Q: A proline in a loop of the target, a bacterial BrnT family toxin, sits where both chains of an antibody Fv meet it. How does the starting design hold this site?

The target sequence is: MQLRFEWHEEKAENNLKKHGISFEEAKTVFNDPLSITIPDTQHSDNEERYIDMGRSSQGQLLVVVYTERQANIRIISCRQATKTERKIYEQS

The starting design is: VH: EVTLKESGPALVKPTQTLTLTCTFSGFLKLKWVREVGWIRQPPGKALEWLANIQISNSKDYNPSLKNRLTISKDTSKNQVVLTMTNMDPVDTATYYCARLHRGFILVWGQGTMVTVSS VL: DIQMTQSPSSLSASVGDRVTITCLASEDISSNLAWYQQKPGKAPKLLIYAASSLFSGVPSRFSGSGSGTDYTLTISSLQPEDFATYYCQQTYTSTITFGGGTKVEIK

Computed backbone of the complex, before any changes:
């Protein structure tokens, strides 16, 4: 289970300013075995986009938007889960 | 809480096709599950993987059985279906459906015993 | 196909003993390995994923180690409830394979 992570540094900086979450923290969500994955059908033209909701290494429940090709993960954005989303995660 | 339950016939005659259904119940819907698979275990023997279906609908089959297996899902019914053709007495086993996360199995169903005999 | 060779096939031990079970992969699986516990008449349960990561709710007496082709499950102090069969599984390829199992009997 060796995932490789990549991202655009400008997107990472903008995400940190906007949401307060670094992509270094976001990638740790992929170590949560209880995470939930949803396909992002609005953007599945060339590469399938997915939405993972899971706990980071810092204990925050995050929503991470990414693309996956084999074991390559490109992180696109990350934010904290909403109250409604947290209930879904906690009941799964 | 989420549970997986296998359903299908307990007895199948040789040469017939087995159809098993895995139903997800509880809070987590199948459309949010990364990967679902089927594993079998003959009485007193080791576990054998059969097939997986991913959230993307990508499918993988045990190479030794792939001509006999078909996996599909219906997210509106929260069901995953496995068919296995040309059943033989050696296929007698407990069949489990399972929720997977990136290859390893998080949740196993209770299993359903399928006996193949005349 | 990656062959998983598990040893021993069975063992007997006393409460409090340290028990080790080995799993050998036919090729390097880069720590993509899981361990399961199965009690008689029940479905298996996940113990260890990614070779050494303890799954939630699993007692700390269970640990996993190893790399490359050689992996070990250790129970540091065997308890009566640890009577079960243990399986390893490689998760490196999409063609999942399991070890043959190790039956642990409590004296």
């Amino acid at each position: 289970m060796q995932l490789r992570f990549e991202w655009h540094e400008e997107k990472a900086e903008n995400n940190l300013k906007k949401h307060g979450i670094s992509f270094e923290e976001a990638k740790t969500v992929f170590n949560d075995p209880l995470s939930i994955t949803i396909p992002d059908t609005q953007h599945s033209d060339n590469e399938e986009r997915y939405i993972d909701m899971g706990r980071s290494s810092q204990g925050q429940l995050l929503v991470v938007v990414y693309t996956e090709r084999q074991a390559n993960i490109r992180i696109i954005s990350c934010r904290q889960a909403t109250k409604t989303e947290r209930k879904i995660y906690e009941q799964s | 809480e989420v549970t997986l339950k296998e359903s299908g016939p307990a007895l199948v005659k040789p040469t017939q096709t087995l159809t098993l259904t895995c139903t997800f119940s509880g809070f987590l819907k199948l459309k949010w599950v990364r990967e679902v698979g089927w594993i079998r275990q003959p009485p007193g023997k080791a576990l054998e993987w059969l097939a997986n279906i991913q959230i993307s609908n990508s499918k993988d089959y045990n190479p030794s059985l792939k001509n006999r297996l078909t996996i599909s899902k219906d997210t509106s019914k929260n069901q995953v279906v496995l068919t296995m053709t040309n059943m033989d007495p050696v296929d007698t086993a407990t069949y489990y459906c399972a929720r997977l996360h990136r290859g390893f199995i998080l949740v196993w169903g209770q299993g359903t015993m399928v006996t193949v005999s005349s | 196909d990656i062959q998983m060779t598990q040893s021993p096939s069975s063992l007997s031990a006393s409460v409090g003993d340290r028990v080790t079970i080995t799993c050998l992969a036919s090729e390097d699986i880069s720590s993509n390995l899981a361990w399961y516990q199965q009690k008689p008449g029940k479905a298996p349960k996940l113990l260890i994923y990614a070779a050494s990561s303890l799954f939630s709710g699993v007692p700390s007496r269970f640990s996993g180690s190893g790399s490359g082709t050689d992996y070990t499950l250790t129970i540091s102090s065997l308890q009566p409830e640890d009577f079960a069969t243990y399986y390893c599984q490689q998760t490196y390829t999409s063609t999942i394979t399991f070890g043959g199992g190790t039956k642990v009997e409590i004296k």

A: That proline, target Pro33, lies against heavy-chain His101, Phe104 and Leu106 and light-chain Tyr49, numbering sequentially along each chain. The heavy chain also covers the target strand from Ile36 to Pro39 and pairs arginines with target Asp52 and Glu68. All structures and binding effects here are computed estimates, untested by experiment.

Q: Does light-chain F55L strengthen binding to the target?

A: No, predicted binding gets weaker. Light-chain Phe55, in CDR-L2, rests against target Leu34, and with leucine the model cannot place the antibody reliably. The broad face of a ring may cover that nonpolar spot better than a branched side chain.

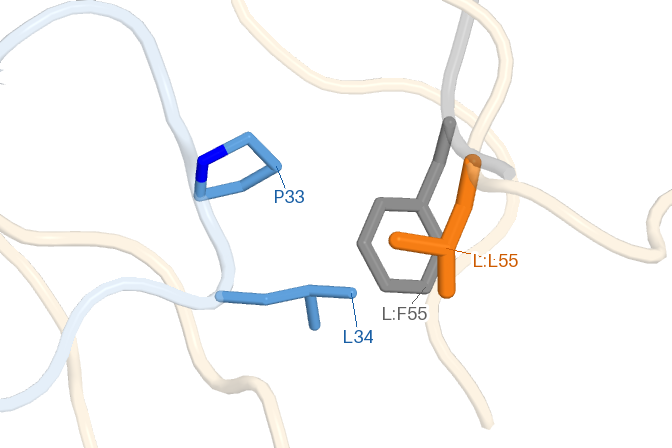
Light-chain F55L is shown with the old side chain in gray, the new one in orange, and target Pro33 and Leu34 in blue. Dashes in these pictures mark polar contacts in a single prediction; some don't hold up in repeat predictions, and the text doesn't count them.

Q: What happens to binding if we go with heavy-chain I55T?

A: It is predicted to weaken. Heavy-chain Ile55, in CDR-H2, fits against target Thr37, Pro39 and Tyr50, while the threonine design has no dependable bound arrangement. Threonine keeps the branching but is smaller and polar, which probably suits this largely nonpolar patch less well.

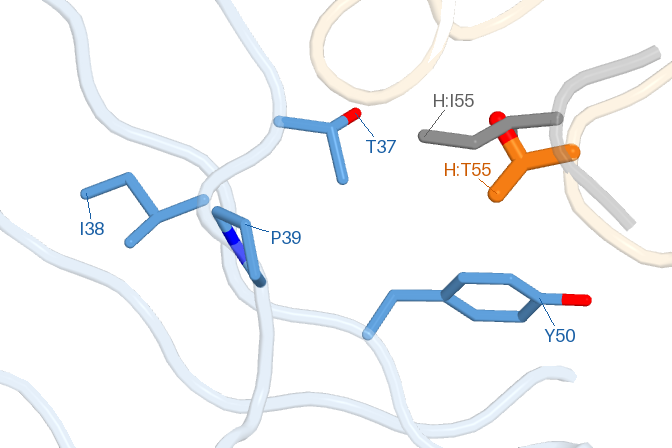
Heavy-chain I55T is shown with target Thr37, Ile38, Pro39 and Tyr50.

Q: After heavy-chain F27V, does the antibody attach better than before?

A: No, it is expected to attach about as before. Valine at this CDR-H1 position still touches target Gln91, so the ring seems dispensable, although neighboring heavy-chain Leu28 loses its contact with target Ile36. The start remains the best design so far.

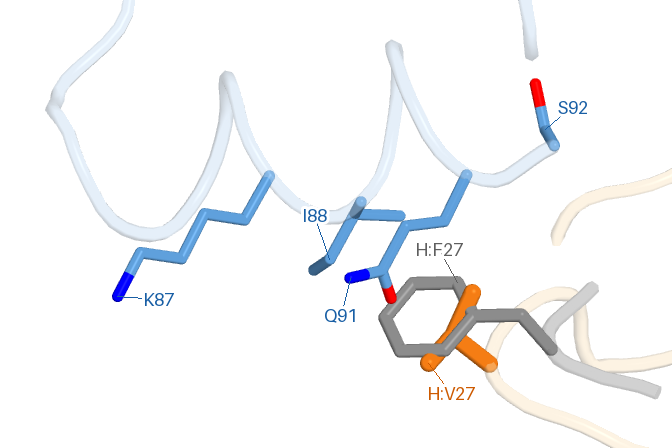
Heavy-chain F27V is shown with target Lys87, Ile88, Gln91 and Ser92.

Q: For binding, is heavy-chain K31E an upgrade or a downgrade?

A: A predicted upgrade, and the change is carried forward. Both lysine and glutamate at this CDR-H1 position only graze target Thr37 and Pro39, so the contacts do not explain the gain. Reversing the charge could act at longer range or influence the loop's shape.

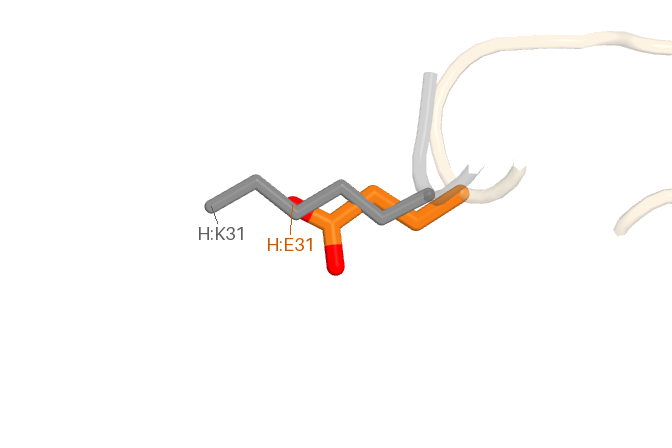
Heavy-chain K31E is shown with no target residue close enough to draw.

Q: How is binding affected by heavy-chain H101K?

A: Very negatively, in the prediction. In the best design so far, heavy-chain His101 in CDR-H3 lies against target Pro33 and hydrogen-bonds to the backbone of target Asp32. With lysine, no trustworthy complex emerges. A long, flexible, charged side chain probably cannot reproduce the fit of a compact polar ring.

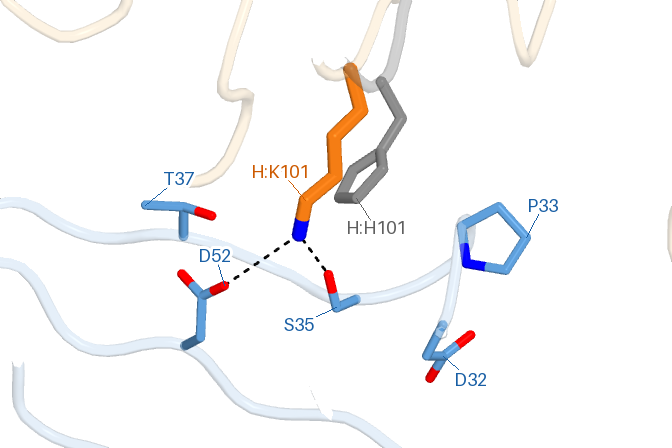
Heavy-chain H101K is shown with target Asp32, Pro33, Ser35, Thr37 and Asp52.

Q: If heavy-chain H101L were the only difference from the best design so far, would binding remain the same?

A: No, it would be expected to fall sharply, and the antibody's placement becomes uncertain. Leucine could offer target Pro33 a nonpolar surface, but its side chain cannot hydrogen-bond to the target backbone. Hydrophobic bulk alone appears insufficient here.

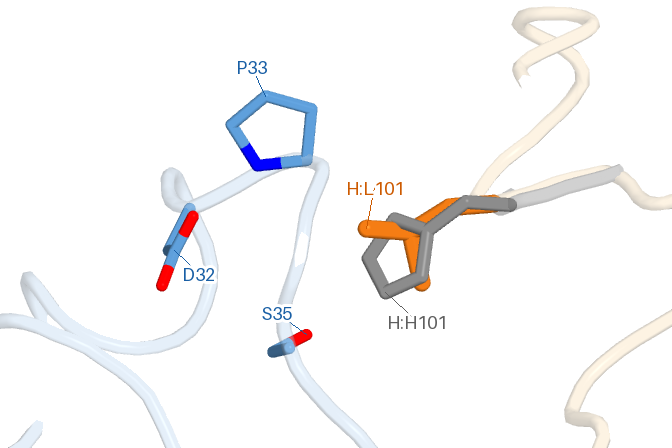
Heavy-chain H101L is shown with target Asp32, Pro33 and Ser35.

Q: Does light-chain F55S strengthen binding?

A: No, modeled binding gets weaker. Phenylalanine covers target Leu34, whereas small, polar serine makes no lasting contact with the target. Taken with the leucine result, this suggests that the position benefits from a large aromatic surface.

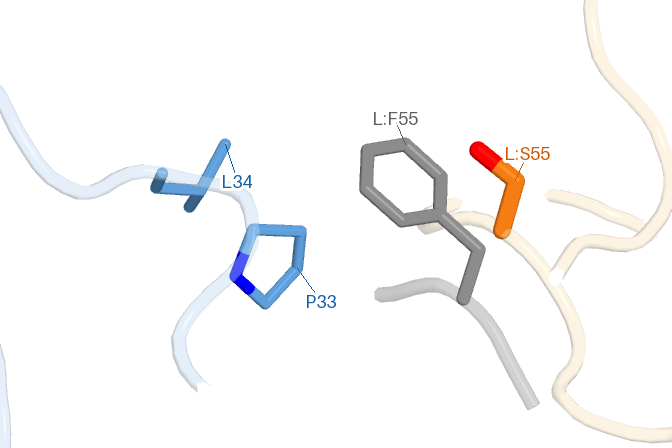
Light-chain F55S is shown with target Pro33 and Leu34.

Q: What happens if we go with heavy-chain I55H?

A: Predicted binding gets much weaker. Isoleucine's packing against target Thr37, Pro39 and Tyr50 gives way to an unsettled complex. A flat, polar ring is probably a poor match in both shape and chemistry.

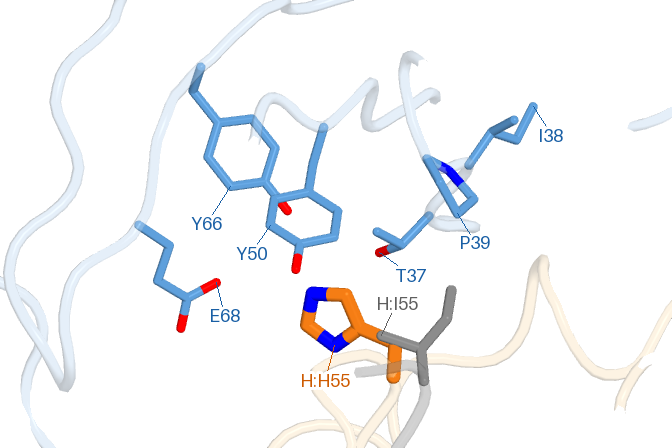
Heavy-chain I55H is shown with target Thr37, Ile38, Pro39, Tyr50, Tyr66 and Glu68.

Q: After heavy-chain H101G, does the antibody attach better?

A: No, it is predicted to attach less well. Glycine loses the hydrogen bond to target Asp32 and only brushes target Pro33, while heavy-chain Trp32 loses contact with target Ile36. The penalty is smaller than with lysine or leucine, perhaps because a gap is easier to accommodate than a mismatched side chain.

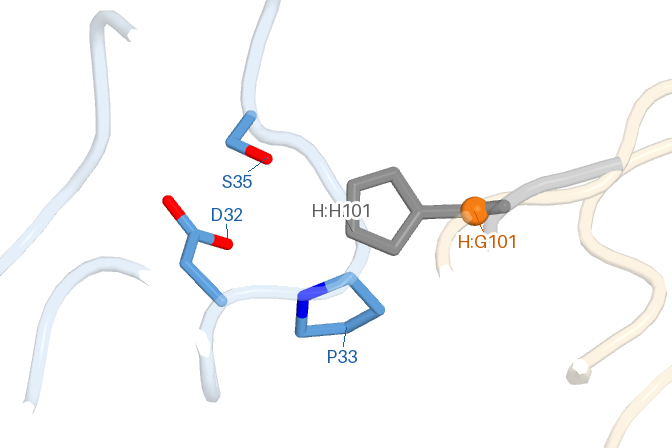
Heavy-chain H101G is shown with target Asp32, Pro33 and Ser35.

Q: Is heavy-chain I55W an upgrade or a downgrade?

A: A large predicted downgrade, with no reliable placement on the target. Tryptophan's rigid double ring is likely too bulky for the space that isoleucine fills beside target Thr37, Pro39 and Tyr50.

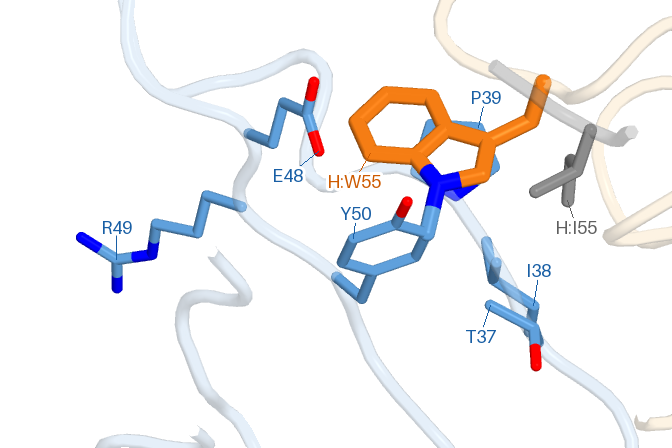
Heavy-chain I55W is shown with target Thr37, Ile38, Pro39, Glu48, Arg49 and Tyr50.

Q: How is binding affected by heavy-chain H101R?

A: Computed binding suffers badly, and the bound arrangement is uncertain. Arginine can donate hydrogen bonds, and target Asp32 and Asp52 are nearby, but opposite charges do not guarantee a fit. Histidine's short reach probably matters for meeting the target backbone while staying against target Pro33.

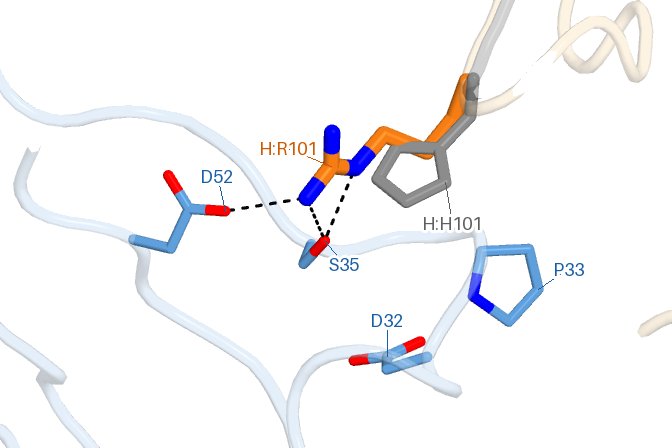
Heavy-chain H101R is shown with target Asp32, Pro33, Ser35 and Asp52.

Q: If heavy-chain L106A were the only difference, would binding remain the same?

A: No, it would be expected to increase, so this change joins heavy-chain K31E. Alanine at this CDR-H3 position still touches target Pro33. Heavy-chain Arg99 gains hydrogen bonds to the backbone of target Leu34 and Ser35, while heavy-chain His101 trades its bond to target Asp32 for packing against target Ser35. The smaller side chain may let the two loops settle together more closely.

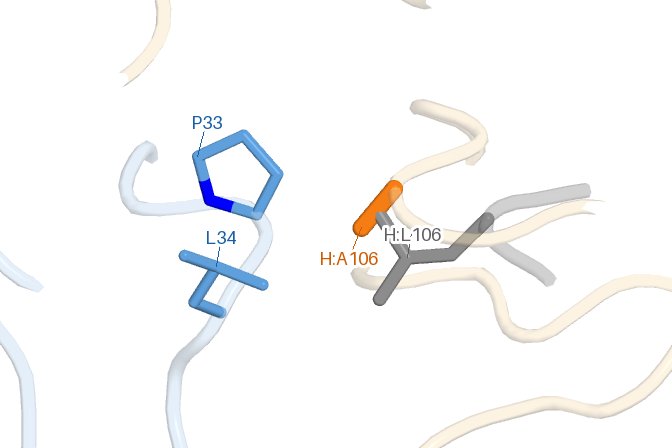
Heavy-chain L106A is shown with target Pro33 and Leu34.

Q: Does light-chain Y92F strengthen binding?

A: No, predicted binding stays about the same, and tyrosine is kept. Either ring at this CDR-L3 position leans on target Gln2. A backbone-to-backbone hydrogen bond with that residue disappears, but neither it nor the hydroxyl seems to contribute much.

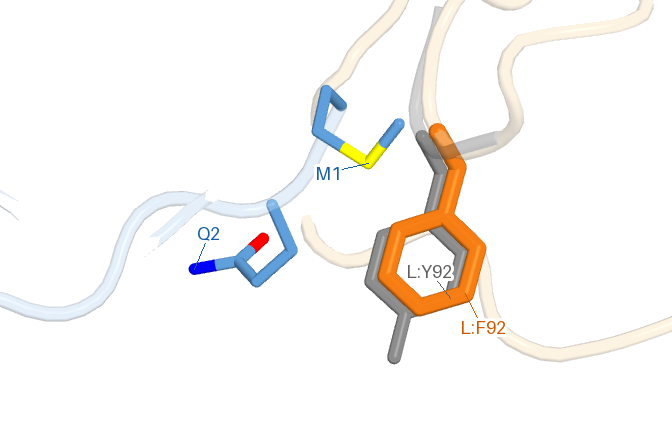
Light-chain Y92F is shown with target Met1 and Gln2.

Q: What happens if we go with heavy-chain I55Y?

A: Modeled binding weakens. Tyrosine keeps the contact with target Tyr50 but loses target Thr37 and Pro39. Heavy-chain Arg102 also loses a hydrogen bond to target Tyr66, and heavy-chain His101 switches from packing against target Ser35 to hydrogen-bonding with it. Again, a ring seems to fit less well than a compact aliphatic group.

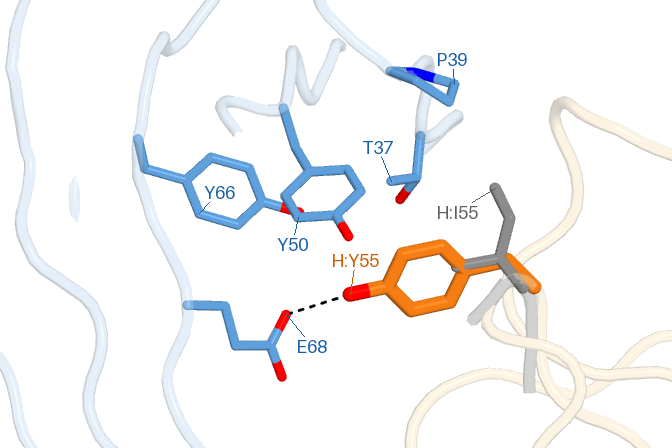
Heavy-chain I55Y is shown with target Thr37, Pro39, Tyr50, Tyr66 and Glu68.

Q: After heavy-chain I55V, R102Y and G103F together, does the antibody attach better?

A: Yes, it is predicted to attach better, making this the best design so far. Heavy-chain Val55 keeps target Pro39 and Tyr50 but lets go of Thr37. In CDR-H3, heavy-chain Tyr102 gives up arginine's salt bridge to target Glu68 and hydrogen bond to target Tyr66, retains target Leu3 and Phe30, and adds target Met1. Heavy-chain Phe103 also reaches that methionine, where glycine has no consistent contact.

Elsewhere, heavy-chain His101 shifts its packing from target Ser35 to Asp32 and hydrogen-bonds to the backbone of target Phe30 and Asp32. Light-chain Leu46 and Tyr49 lose packing against target Pro33 and Asn31, respectively. Covering the target's nonpolar N-terminal patch with rings may help, but no single change can take the credit.

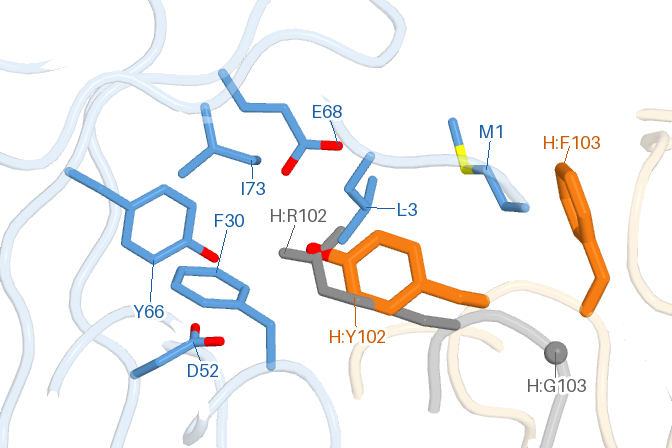
Heavy-chain R102Y and G103F are shown with target Met1, Leu3, Phe30, Asp52, Tyr66, Glu68 and Ile73.

Q: Is heavy-chain F103Y an upgrade or a downgrade?

A: Neither; the prediction is a sideways move, and phenylalanine stays. Both rings lie against target Met1, and the added hydroxyl appears to offer nothing extra.

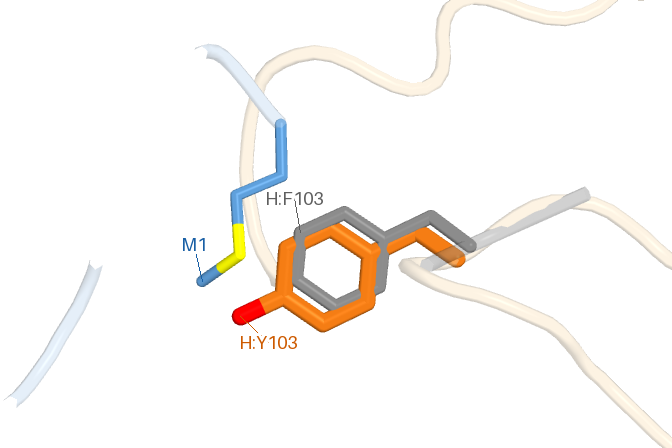
Heavy-chain F103Y is shown with target Met1.

Q: How is binding affected by heavy-chain F104L?

A: Positively, in the prediction, and the change is kept. Leucine preserves this CDR-H3 position's contact with target Pro33. Hydrogen bonds appear from heavy-chain His101 to target Ser35 and from heavy-chain Tyr102 to target Glu68, while light-chain Tyr49 loses one to the backbone of target Asn31. Less bulk beside the proline may allow the neighboring polar groups to line up better.

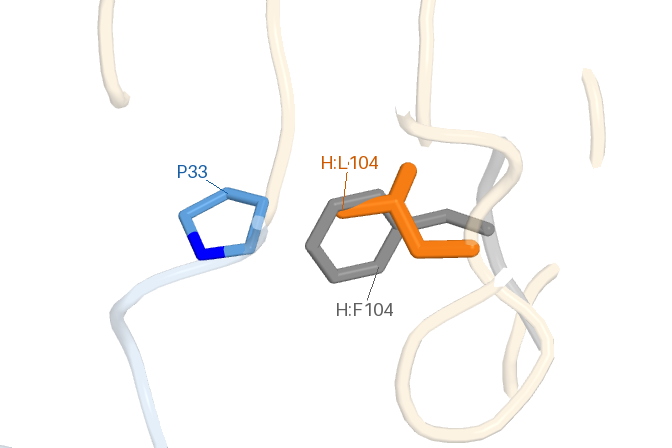
Heavy-chain F104L is shown with target Pro33.

Q: Which design is best overall?

A: The one carrying heavy-chain K31E, I55V, R102Y, G103F, F104L and L106A, with the light chain unchanged. It is predicted to bind far better than the start, and its interface is modeled with confidence.

Its sequence is: VH: EVTLKESGPALVKPTQTLTLTCTFSGFLKLEWVREVGWIRQPPGKALEWLANIQVSNSKDYNPSLKNRLTISKDTSKNQVVLTMTNMDPVDTATYYCARLHYFLIAVWGQGTMVTVSS VL: DIQMTQSPSSLSASVGDRVTITCLASEDISSNLAWYQQKPGKAPKLLIYAASSLFSGVPSRFSGSGSGTDYTLTISSLQPEDFATYYCQQTYTSTITFGGGTKVEIK

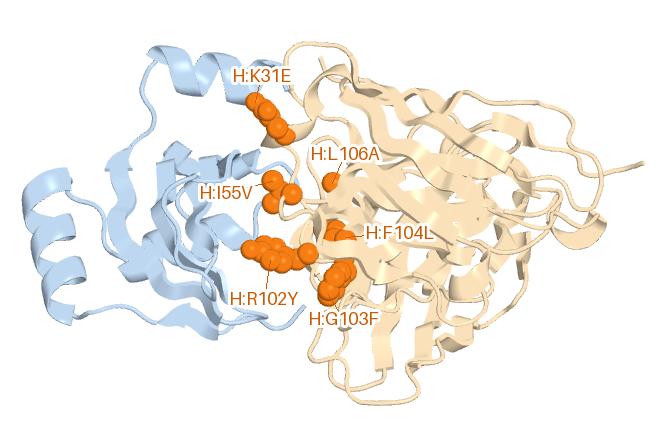
The whole final complex is shown with the target in pale blue, the antibody in pale orange, and side chains that differ from the start as orange spheres.

Q: What does this target want from a binder?

A: The predictions favor a close fit around target Pro33, with hydrogen bonds to the surrounding backbone. Heavy-chain His101 and Arg99 supply those bonds, and modest nonpolar side chains, heavy-chain Leu104 and Ala106, do better against the proline than larger ones. Aromatic light-chain Phe55 covers target Pro33 and Leu34.

They also favor a compact, branched, nonpolar residue at heavy-chain position 55, facing target Pro39 and Tyr50. Isoleucine suits it, and valine is supported jointly with rings at heavy-chain positions 102 and 103, over the patch formed by target Met1, Leu3 and Phe30. Heavy-chain Trp32 against target Ile36 and Ile38, and heavy-chain Arg34 paired with target Glu68, extend the modeled interface, though no change tests them.

The predictions argue against replacing heavy-chain His101, especially with lysine, arginine or leucine, against polar or aromatic side chains at heavy-chain position 55, and against shrinking light-chain Phe55. At heavy-chain position 31 they favor glutamate over lysine, for reasons the contacts leave open.